Scientist: How does a binder grip a mostly helical surface where greasy side chains sit among charged ones? Burying the former is favorable, but taking water away from the latter has a cost. The target is a bacterial HPr family phosphocarrier protein, and the binder is a nanobody, numbered sequentially along its chain.

The target sequence is: MVRFEFLIKDPAGLLPEAAGKLVKEAIHCTSKVRIRKGEKSGDAKLIFHVLSLSAKAGDTLELLVEGEKEQEEAARLKEFAEANM

The starting nanobody is: EVQLVESGGGLVQPGGSLRLSCAASGRTSSILAMAWFRQAPGQEREFVAGIVIIANLELYADSVRGRFTNSRDNSKNTLYLQMNSLRAEDTAVYYCAAKVNETDYPHNDPRGYAYWGQGTLVTVSS

Predicted complex (target, then binder):
């Protein structure tokens, strides 16, 4: 299992369209991908789980990637999140 | 209540194109997502393509990625599926479905969709 964190930089927080882009990247992964904000967690491949986190600017989110290709897929997700969130 | 009506199916040669339409009516403001599923004889219904409206999230089955394109016309409450480079294995009845409630079902699980159209037949053959 590979885990990493990223910061929500957008002043408006994690808007639905940005959440959708993250979900799309997660869906392309073969690994299980979970997303957490503090005590709240969900499946990063389910848009309503990601939206329900209600992430705000300055919040730190964690992705947990577990699968046969977890190293490669976690690296891709981290690069995506750092560039687009 | 939401009603969905598909159209645009037909007979086409391999390599050809078709455009499917799904017209939604009724309480369309309640629709959270719309999708296309298909079912070939003796097979289970499988996800083809979809859109989660609030997030503008477009999703495709791996088997159709790069060949099929979703689009939606908000003013007409119509979901379209442009199907290019059609193959014999694309032969199926194509169904439009709508999700009106948040669910824990994945996007490709038909159990997450409350409303279904009657289906439109697509046949890809010489």
């Amino acid at each position: 299992m590979v885990r990493f964190e990223f910061l929500i930089k957008d002043p408006a927080g994690l808007l639905p369209e940005a959440a959708g882009k993250l979900v799309k990247e997660a869906i392309h992964c073969t690994s299980k991908v979970r997303i957490r904000k503090g005590e709240k967690s969900g499946d990063a491949k389910l848009i309503f789980h990601v939206l329900s986190l209600s992430a705000k600017a300055g919040d730190t989110l964690e992705l947990l990637v577990e699968g046969e290709k977890e190293q490669e897929e976690a690296a891709r997700l981290k690069e995506f999140a750092e560039a687009n969130m | 209540e939401v009603q969905l009506v598909e159209s645009g199916g037909g007979l086409v040669q391999p390599g050809g194109s078709l455009r499917l339409s799904c017209a939604a009516s009724g309480r369309t403001s309640s629709i959270l997502a719309m999708a296309w599923f298909r079912q070939a004889p003796g097979q289970e219904r499988e996800f083809v393509a979809g859109i989660v409206i609030i997030a503008n999230l477009e999703l495709y089955a791996d088997s159709v990625r790069g060949r099929f394109t979703n689009s939606r016309d908000n003013s007409k409450n119509t979901l379209y599926l442009q199907m290019n480079s059609l193959r014999a294995e694309d032969t199926a009845v194509y169904y439009c479905a709508a999700k009106v409630n948040e669910t824990d079902y994945p996007h490709n699980d038909p159990r997450g969709y409350a409303y279904w159209g009657q289906g439109t037949l697509v046949t890809v053959s010489s």

Colleague: All the structures and outcomes here are computed predictions, and none comes from an assay. The binder's CDR2 loop lies along the target's P16, G20, V23, K24 and I27 and reaches I47. CDR1 and CDR3 meet at the target's F48, and CDR3 also touches I27 and H49. Each trial is compared with the reference, the best design so far.

Scientist: Start with L59R. The binder's L59, in CDR2, rests against the target's I27. Would this variant outcompete the reference?

Colleague: No, it is predicted to lose by a wide margin. No reliable bound arrangement emerges, so there are no new contacts to describe. A charged arginine is probably a poor partner for isoleucine's hydrocarbon.

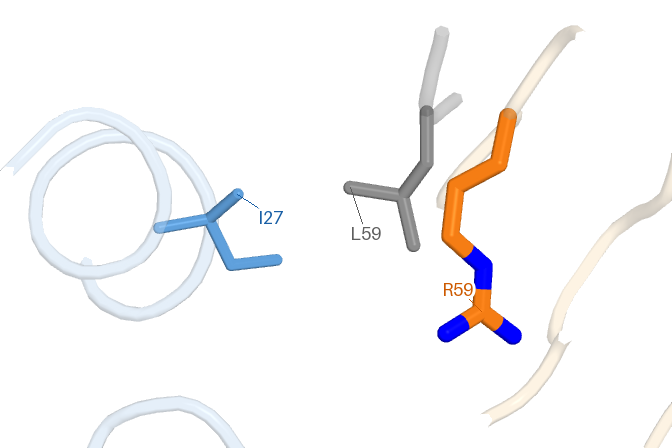
L59R beside the target's I27, with the old side chain gray, the new one orange and target residues blue. The close-ups each come from a single predicted structure, whose polar contacts are dashed; the text follows the consensus of the predictions, so the two can differ.

Scientist: Next is E102P+P106S, in CDR3. E102 lies against the target's F48, and P106 grazes its L46. Does the variant gain or lose affinity?

Colleague: It gains predicted affinity and becomes the reference. P102 still meets F48, and S106 still grazes L46. Proline removes a charge beside an aromatic ring and restrains the backbone, which may help, but the credit belongs to the pair.

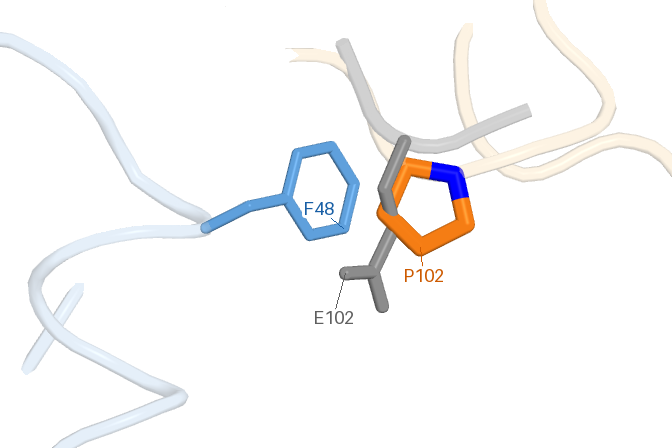
E102P with the target's F48.

Scientist: Classify L59A+D104V for me. L59 contacts the target's I27, and D104, in CDR3, hydrogen-bonds to its H49.

Colleague: Strongly affinity-reducing, by prediction, and the binder finds no dependable pose. Alanine has little reach toward I27, and valine's side chain cannot hydrogen-bond. Either loss could be responsible.

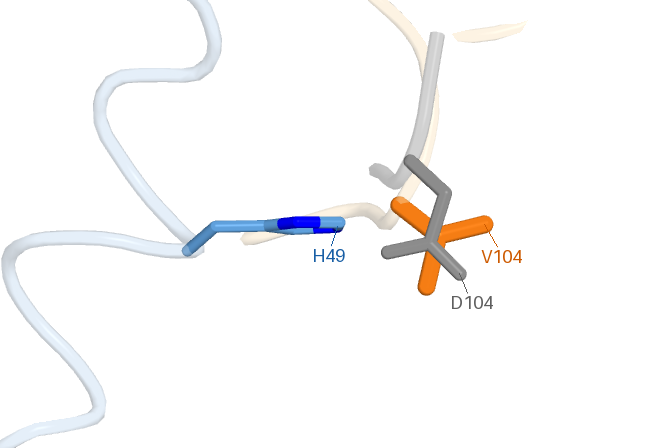
D104V with the target's H49.

Scientist: P102 sits on the target's F48, while the binder's Y105 only skims L46. If the binder carried P102R+Y105G, would binding get stronger?

Colleague: No, it is expected to weaken. R102 just brushes F48 and L51, and G105 brushes F48 and H49. The binder's V52 and K99 now press on F48, but its L57 loses G20 and K24, and D104 bonds to H49 through the backbone instead of the side chain. Both edits could loosen CDR3, letting the binder shift.

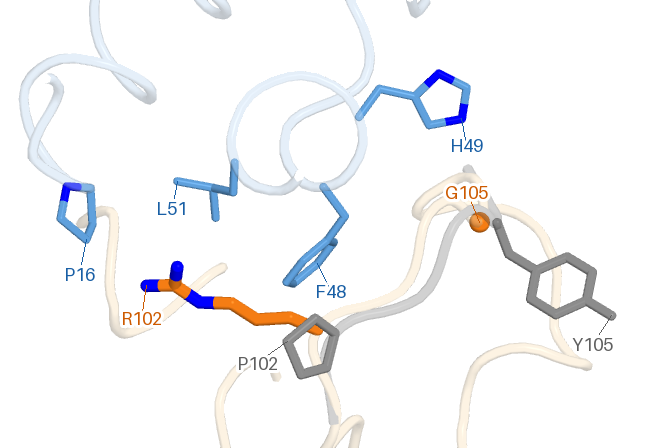
P102R+Y105G near the target's P16, F48, H49 and L51, with the old binder laid onto the new pose.

Scientist: In CDR2, V52 touches the target's I47, and L57 spans its G20, V23 and K24. Does V52F+L57Q compromise binding?

Colleague: Yes, severely in the prediction, with no convincing complex. Glutamine brings a polar amide to a largely nonpolar patch, and phenylalanine adds bulk. This trial cannot separate their effects.

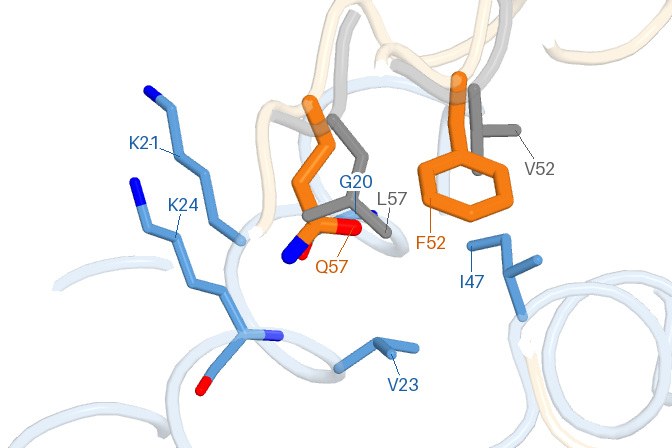
V52F+L57Q laid onto the earlier design's pose, with the target's G20, K21, V23, K24 and I47.

Scientist: N56, in CDR2, lies against the target's E17, and P102 against its F48. N56D+P102L: keep or toss?

Colleague: Toss; predicted binding is far worse, and the placement becomes uncertain. Aspartate could repel E17, while leucine gives up proline's backbone restraint. Either or both may matter.

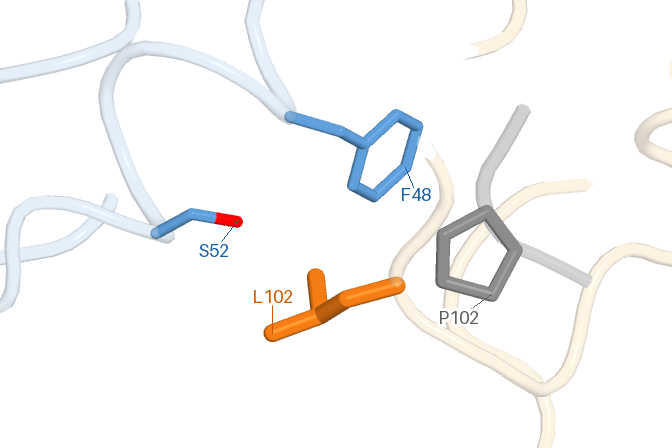
P102L with the target's F48 and S52.

Scientist: Take P102F alone, replacing the proline that meets the target's F48. Would it outcompete the reference?

Colleague: No, it would plausibly lose. F102 still contacts F48 in the model, so the contacts don't explain the drop. Proline's compact shape or its hold on the loop may be worth more than a bigger nonpolar surface.

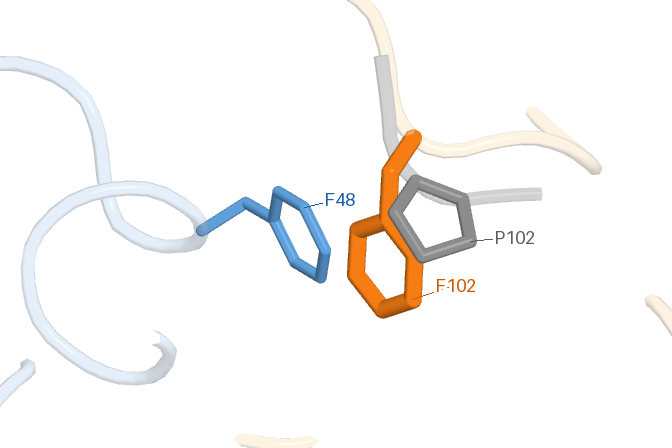
P102F with the target's F48.

Scientist: K99, in CDR3, makes only glancing contact with the target's F48. Tell me whether K99L gains or loses affinity.

Colleague: It is predicted to gain, and this is the new reference. L99 settles against F48. The likely reason is that a branched hydrocarbon can cover the ring without bringing a charge that needs water.

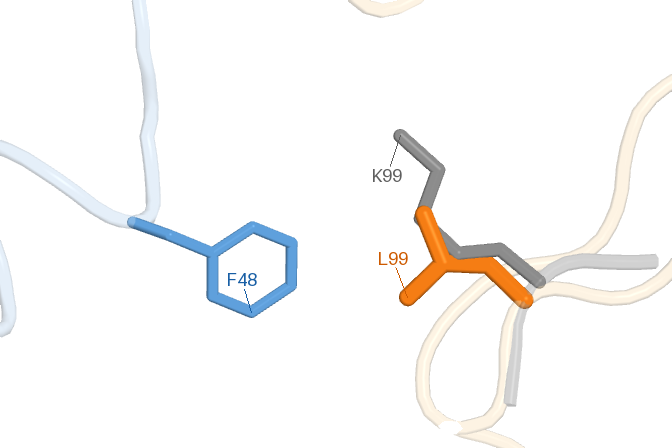
K99L with the target's F48.

Scientist: How would you classify I54L+L57F? In CDR2, I54 touches the target's P16, and L57 now contacts its G20, V23, K24 and I47.

Colleague: As sharply affinity-reducing in the model, which yields no trustworthy pose. Both replacements are hydrophobic, so shape is the likelier problem. Phenylalanine may crowd the helix, or leucine's different branching may fit P16 poorly.

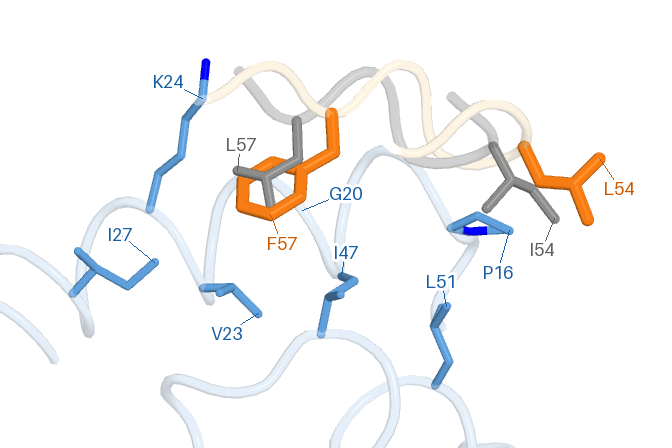
I54L+L57F with the target's P16, G20, V23, K24, I27, I47 and L51.

Scientist: L32, in CDR1, and L99 both lean on the target's F48. Would L32Y+L99V strengthen binding?

Colleague: No, predicted binding weakens greatly. Y32 keeps touching F48, but V99 has no lasting contact with the target. The binder's Y105 picks up I47, and the bond from D104 to H49 disappears. Valine looks too short, though the larger tyrosine could also be displacing its neighbors.

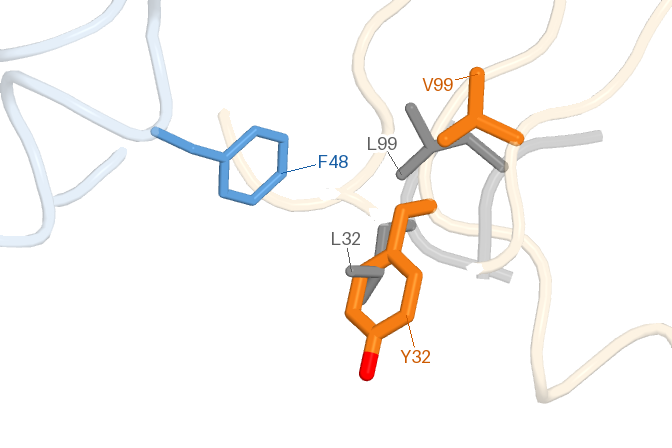
L32Y+L99V with the target's F48.

Scientist: In this reference, L59 touches the target's I27 only lightly. Does L59F compromise binding?

Colleague: Yes, the predicted loss is large. Yet F59 makes fuller contact with I27, so the contacts don't account for it. Touching more of a residue need not make a better design.

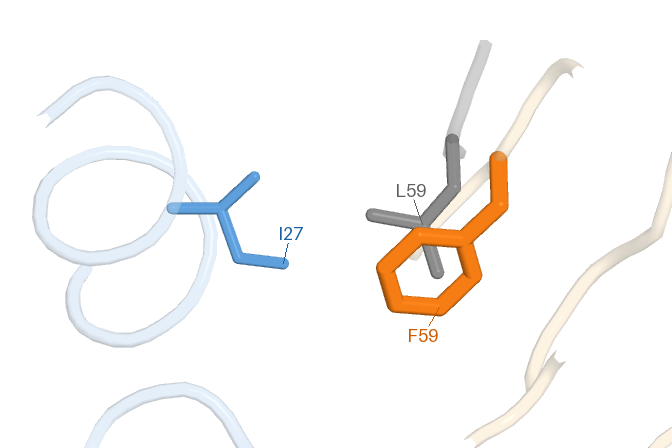
L59F with the target's I27.

Scientist: Keep or toss L57M+D104A? L57 covers the target's G20, V23, K24 and I47, and D104 has its hydrogen bond to H49.

Colleague: Toss; modelled binding falls a long way. M57 retains the same partners, while A104 merely skims L46 and H49. The missing hydrogen bond is the visible suspect, but methionine's greater flexibility could cost something too.

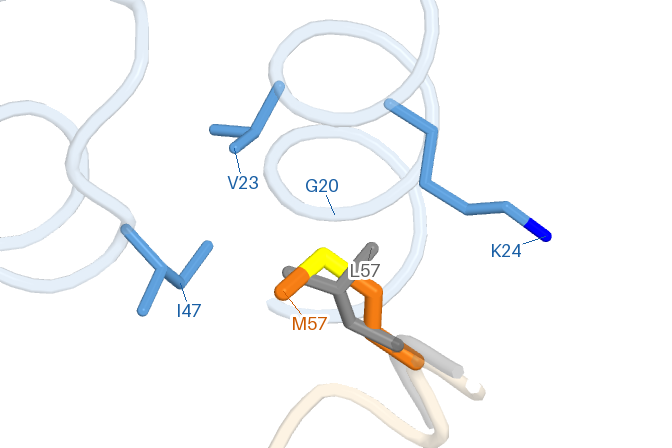
L57M with the target's G20, V23, K24 and I47.

Scientist: A55, in CDR2, nestles against the target's P16 and I47. Would A55F outcompete the reference?

Colleague: No, it is expected to fall far behind, and no credible bound pose remains. A space that suits a methyl group probably cannot take a phenyl ring.

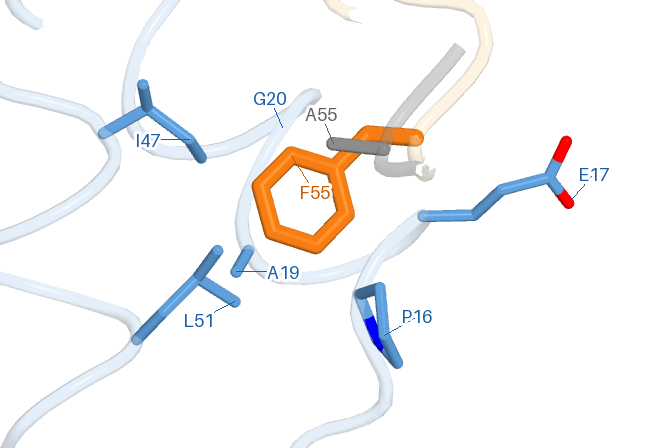
A55F laid onto the earlier design's pose, with the target's P16, E17, A19, G20, I47 and L51.

Scientist: L59 grazes the target's I27, and T103, in CDR3, grazes its F48. Does L59H+T103L gain or lose affinity?

Colleague: It loses a great deal of predicted affinity. H59 and L103 keep those same faint contacts, which leaves the loss unexplained. Every replacement of L59 so far appears in a much poorer design, but T103L may contribute here.

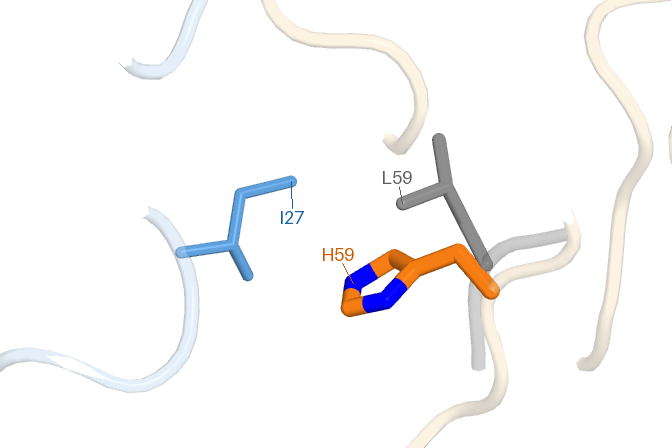
L59H with the target's I27.

Scientist: Classify L32D, which changes the CDR1 leucine lying against the target's F48.

Colleague: Heavily affinity-reducing, as computed. D32 has no persistent target contact. Elsewhere, the binder's A55 loses P16 and its D104 loses the bond to H49. A carboxylate likely prefers water to the aromatic ring, and removing that support seems to unsettle the other loops.

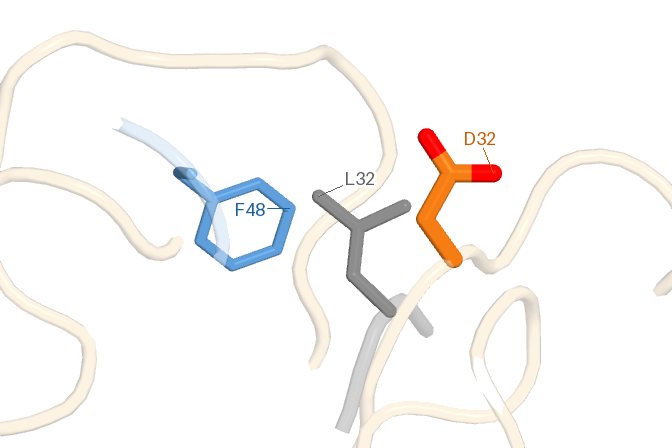
L32D with the target's F48.

Scientist: T28, in CDR1, has no regular contact with the target, and P102 rests on F48. With T28S+P102L, would binding get stronger?

Colleague: No, the prediction is much weaker binding. S28 stays out of contact, and L102 moves to the target's L51. The binder's V52 and T103 take up contact with F48 as L32 loses it, and D104 trades its side-chain bond to H49 for a backbone one. That bond also switches with P102R+Y105G, suggesting that proline holds the loop in shape, although T28S is not ruled out.

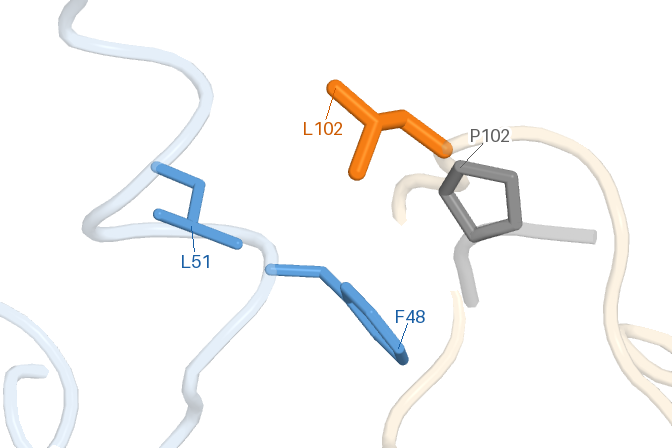
P102L with the target's F48 and L51.

Scientist: Now V52Y, where the valine contacts the target's I47. Does it compromise binding relative to the reference?

Colleague: No, it is a predicted improvement and becomes the reference. Y52 reaches both I47 and F48, and the backbone of the binder's E58 gains a hydrogen bond to the target's K24. The ring probably fills space that valine leaves open. That casts suspicion on L57Q in the earlier V52F+L57Q trial, though phenylalanine and tyrosine need not behave alike.

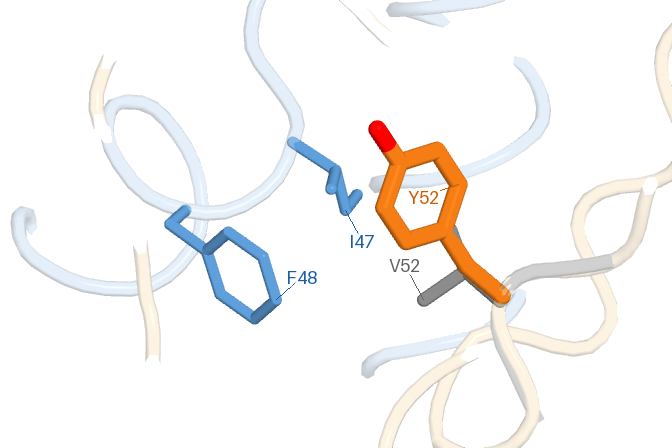
V52Y with the target's I47 and F48.

Scientist: L57 lies across the target's G20, V23 and K24. L57K: keep or toss?

Colleague: Toss; binding is predicted to be far worse, with no well-defined pose. Lysine would put a positive charge on a nonpolar patch beside K24. Together with the glutamine, phenylalanine and methionine variants, this suggests that both leucine's greasiness and its shape matter, though only L57K is tested alone.

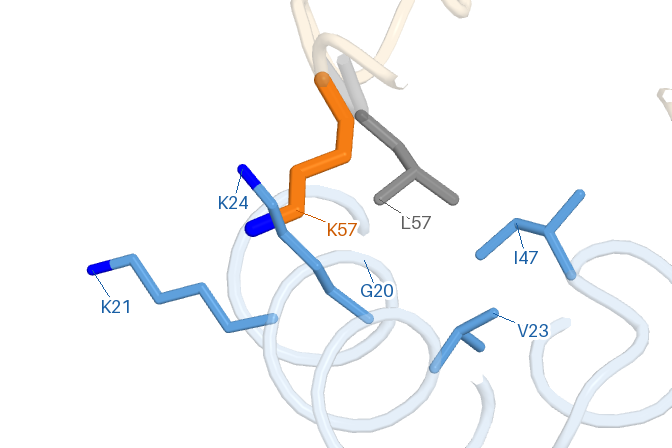
L57K laid onto the earlier design's pose, with the target's G20, K21, V23, K24 and I47.

Scientist: Which design comes out best overall?

Colleague: The one carrying V52Y+K99L+E102P+P106S. It is predicted to bind far better than the start, and its modelled interface is confident.

Its sequence is: EVQLVESGGGLVQPGGSLRLSCAASGRTSSILAMAWFRQAPGQEREFVAGIYIIANLELYADSVRGRFTNSRDNSKNTLYLQMNSLRAEDTAVYYCAALVNPTDYSHNDPRGYAYWGQGTLVTVSS

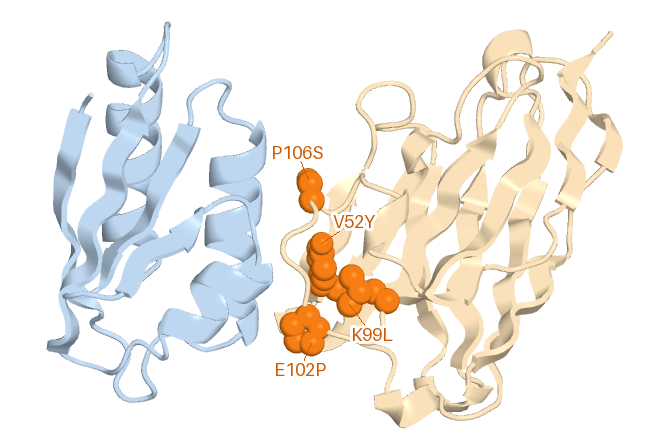
The whole final complex, with the target pale blue, the binder pale orange and the side chains that differ from the start as orange spheres.

Scientist: So what does this target want from a binder?

Colleague: The predictions favor uncharged, well-fitted cover for the target's I47 and F48. On the binder, that means leucines at 32 and 99, a tyrosine at 52 reaching both residues, and a compact proline at 102, which arrives together with S106.

Along the target's helix, they favor a small A55 beside P16, L57 across G20, V23 and K24, and L59 at I27. The binder's I54, N56 and H107 add contacts with P16, E17 and I27, though none is tested alone. Hydrogen bonds run from the E58 backbone to K24 and from D104 to H49. The latter looks worth preserving, although D104 only ever changes alongside another edit.

They argue against charge at binder positions 32, 57 and 59, against phenylalanine at 55, 59 and 102, and probably against shortening L99. Added hydrophobic contact appears to pay only where the shape fits.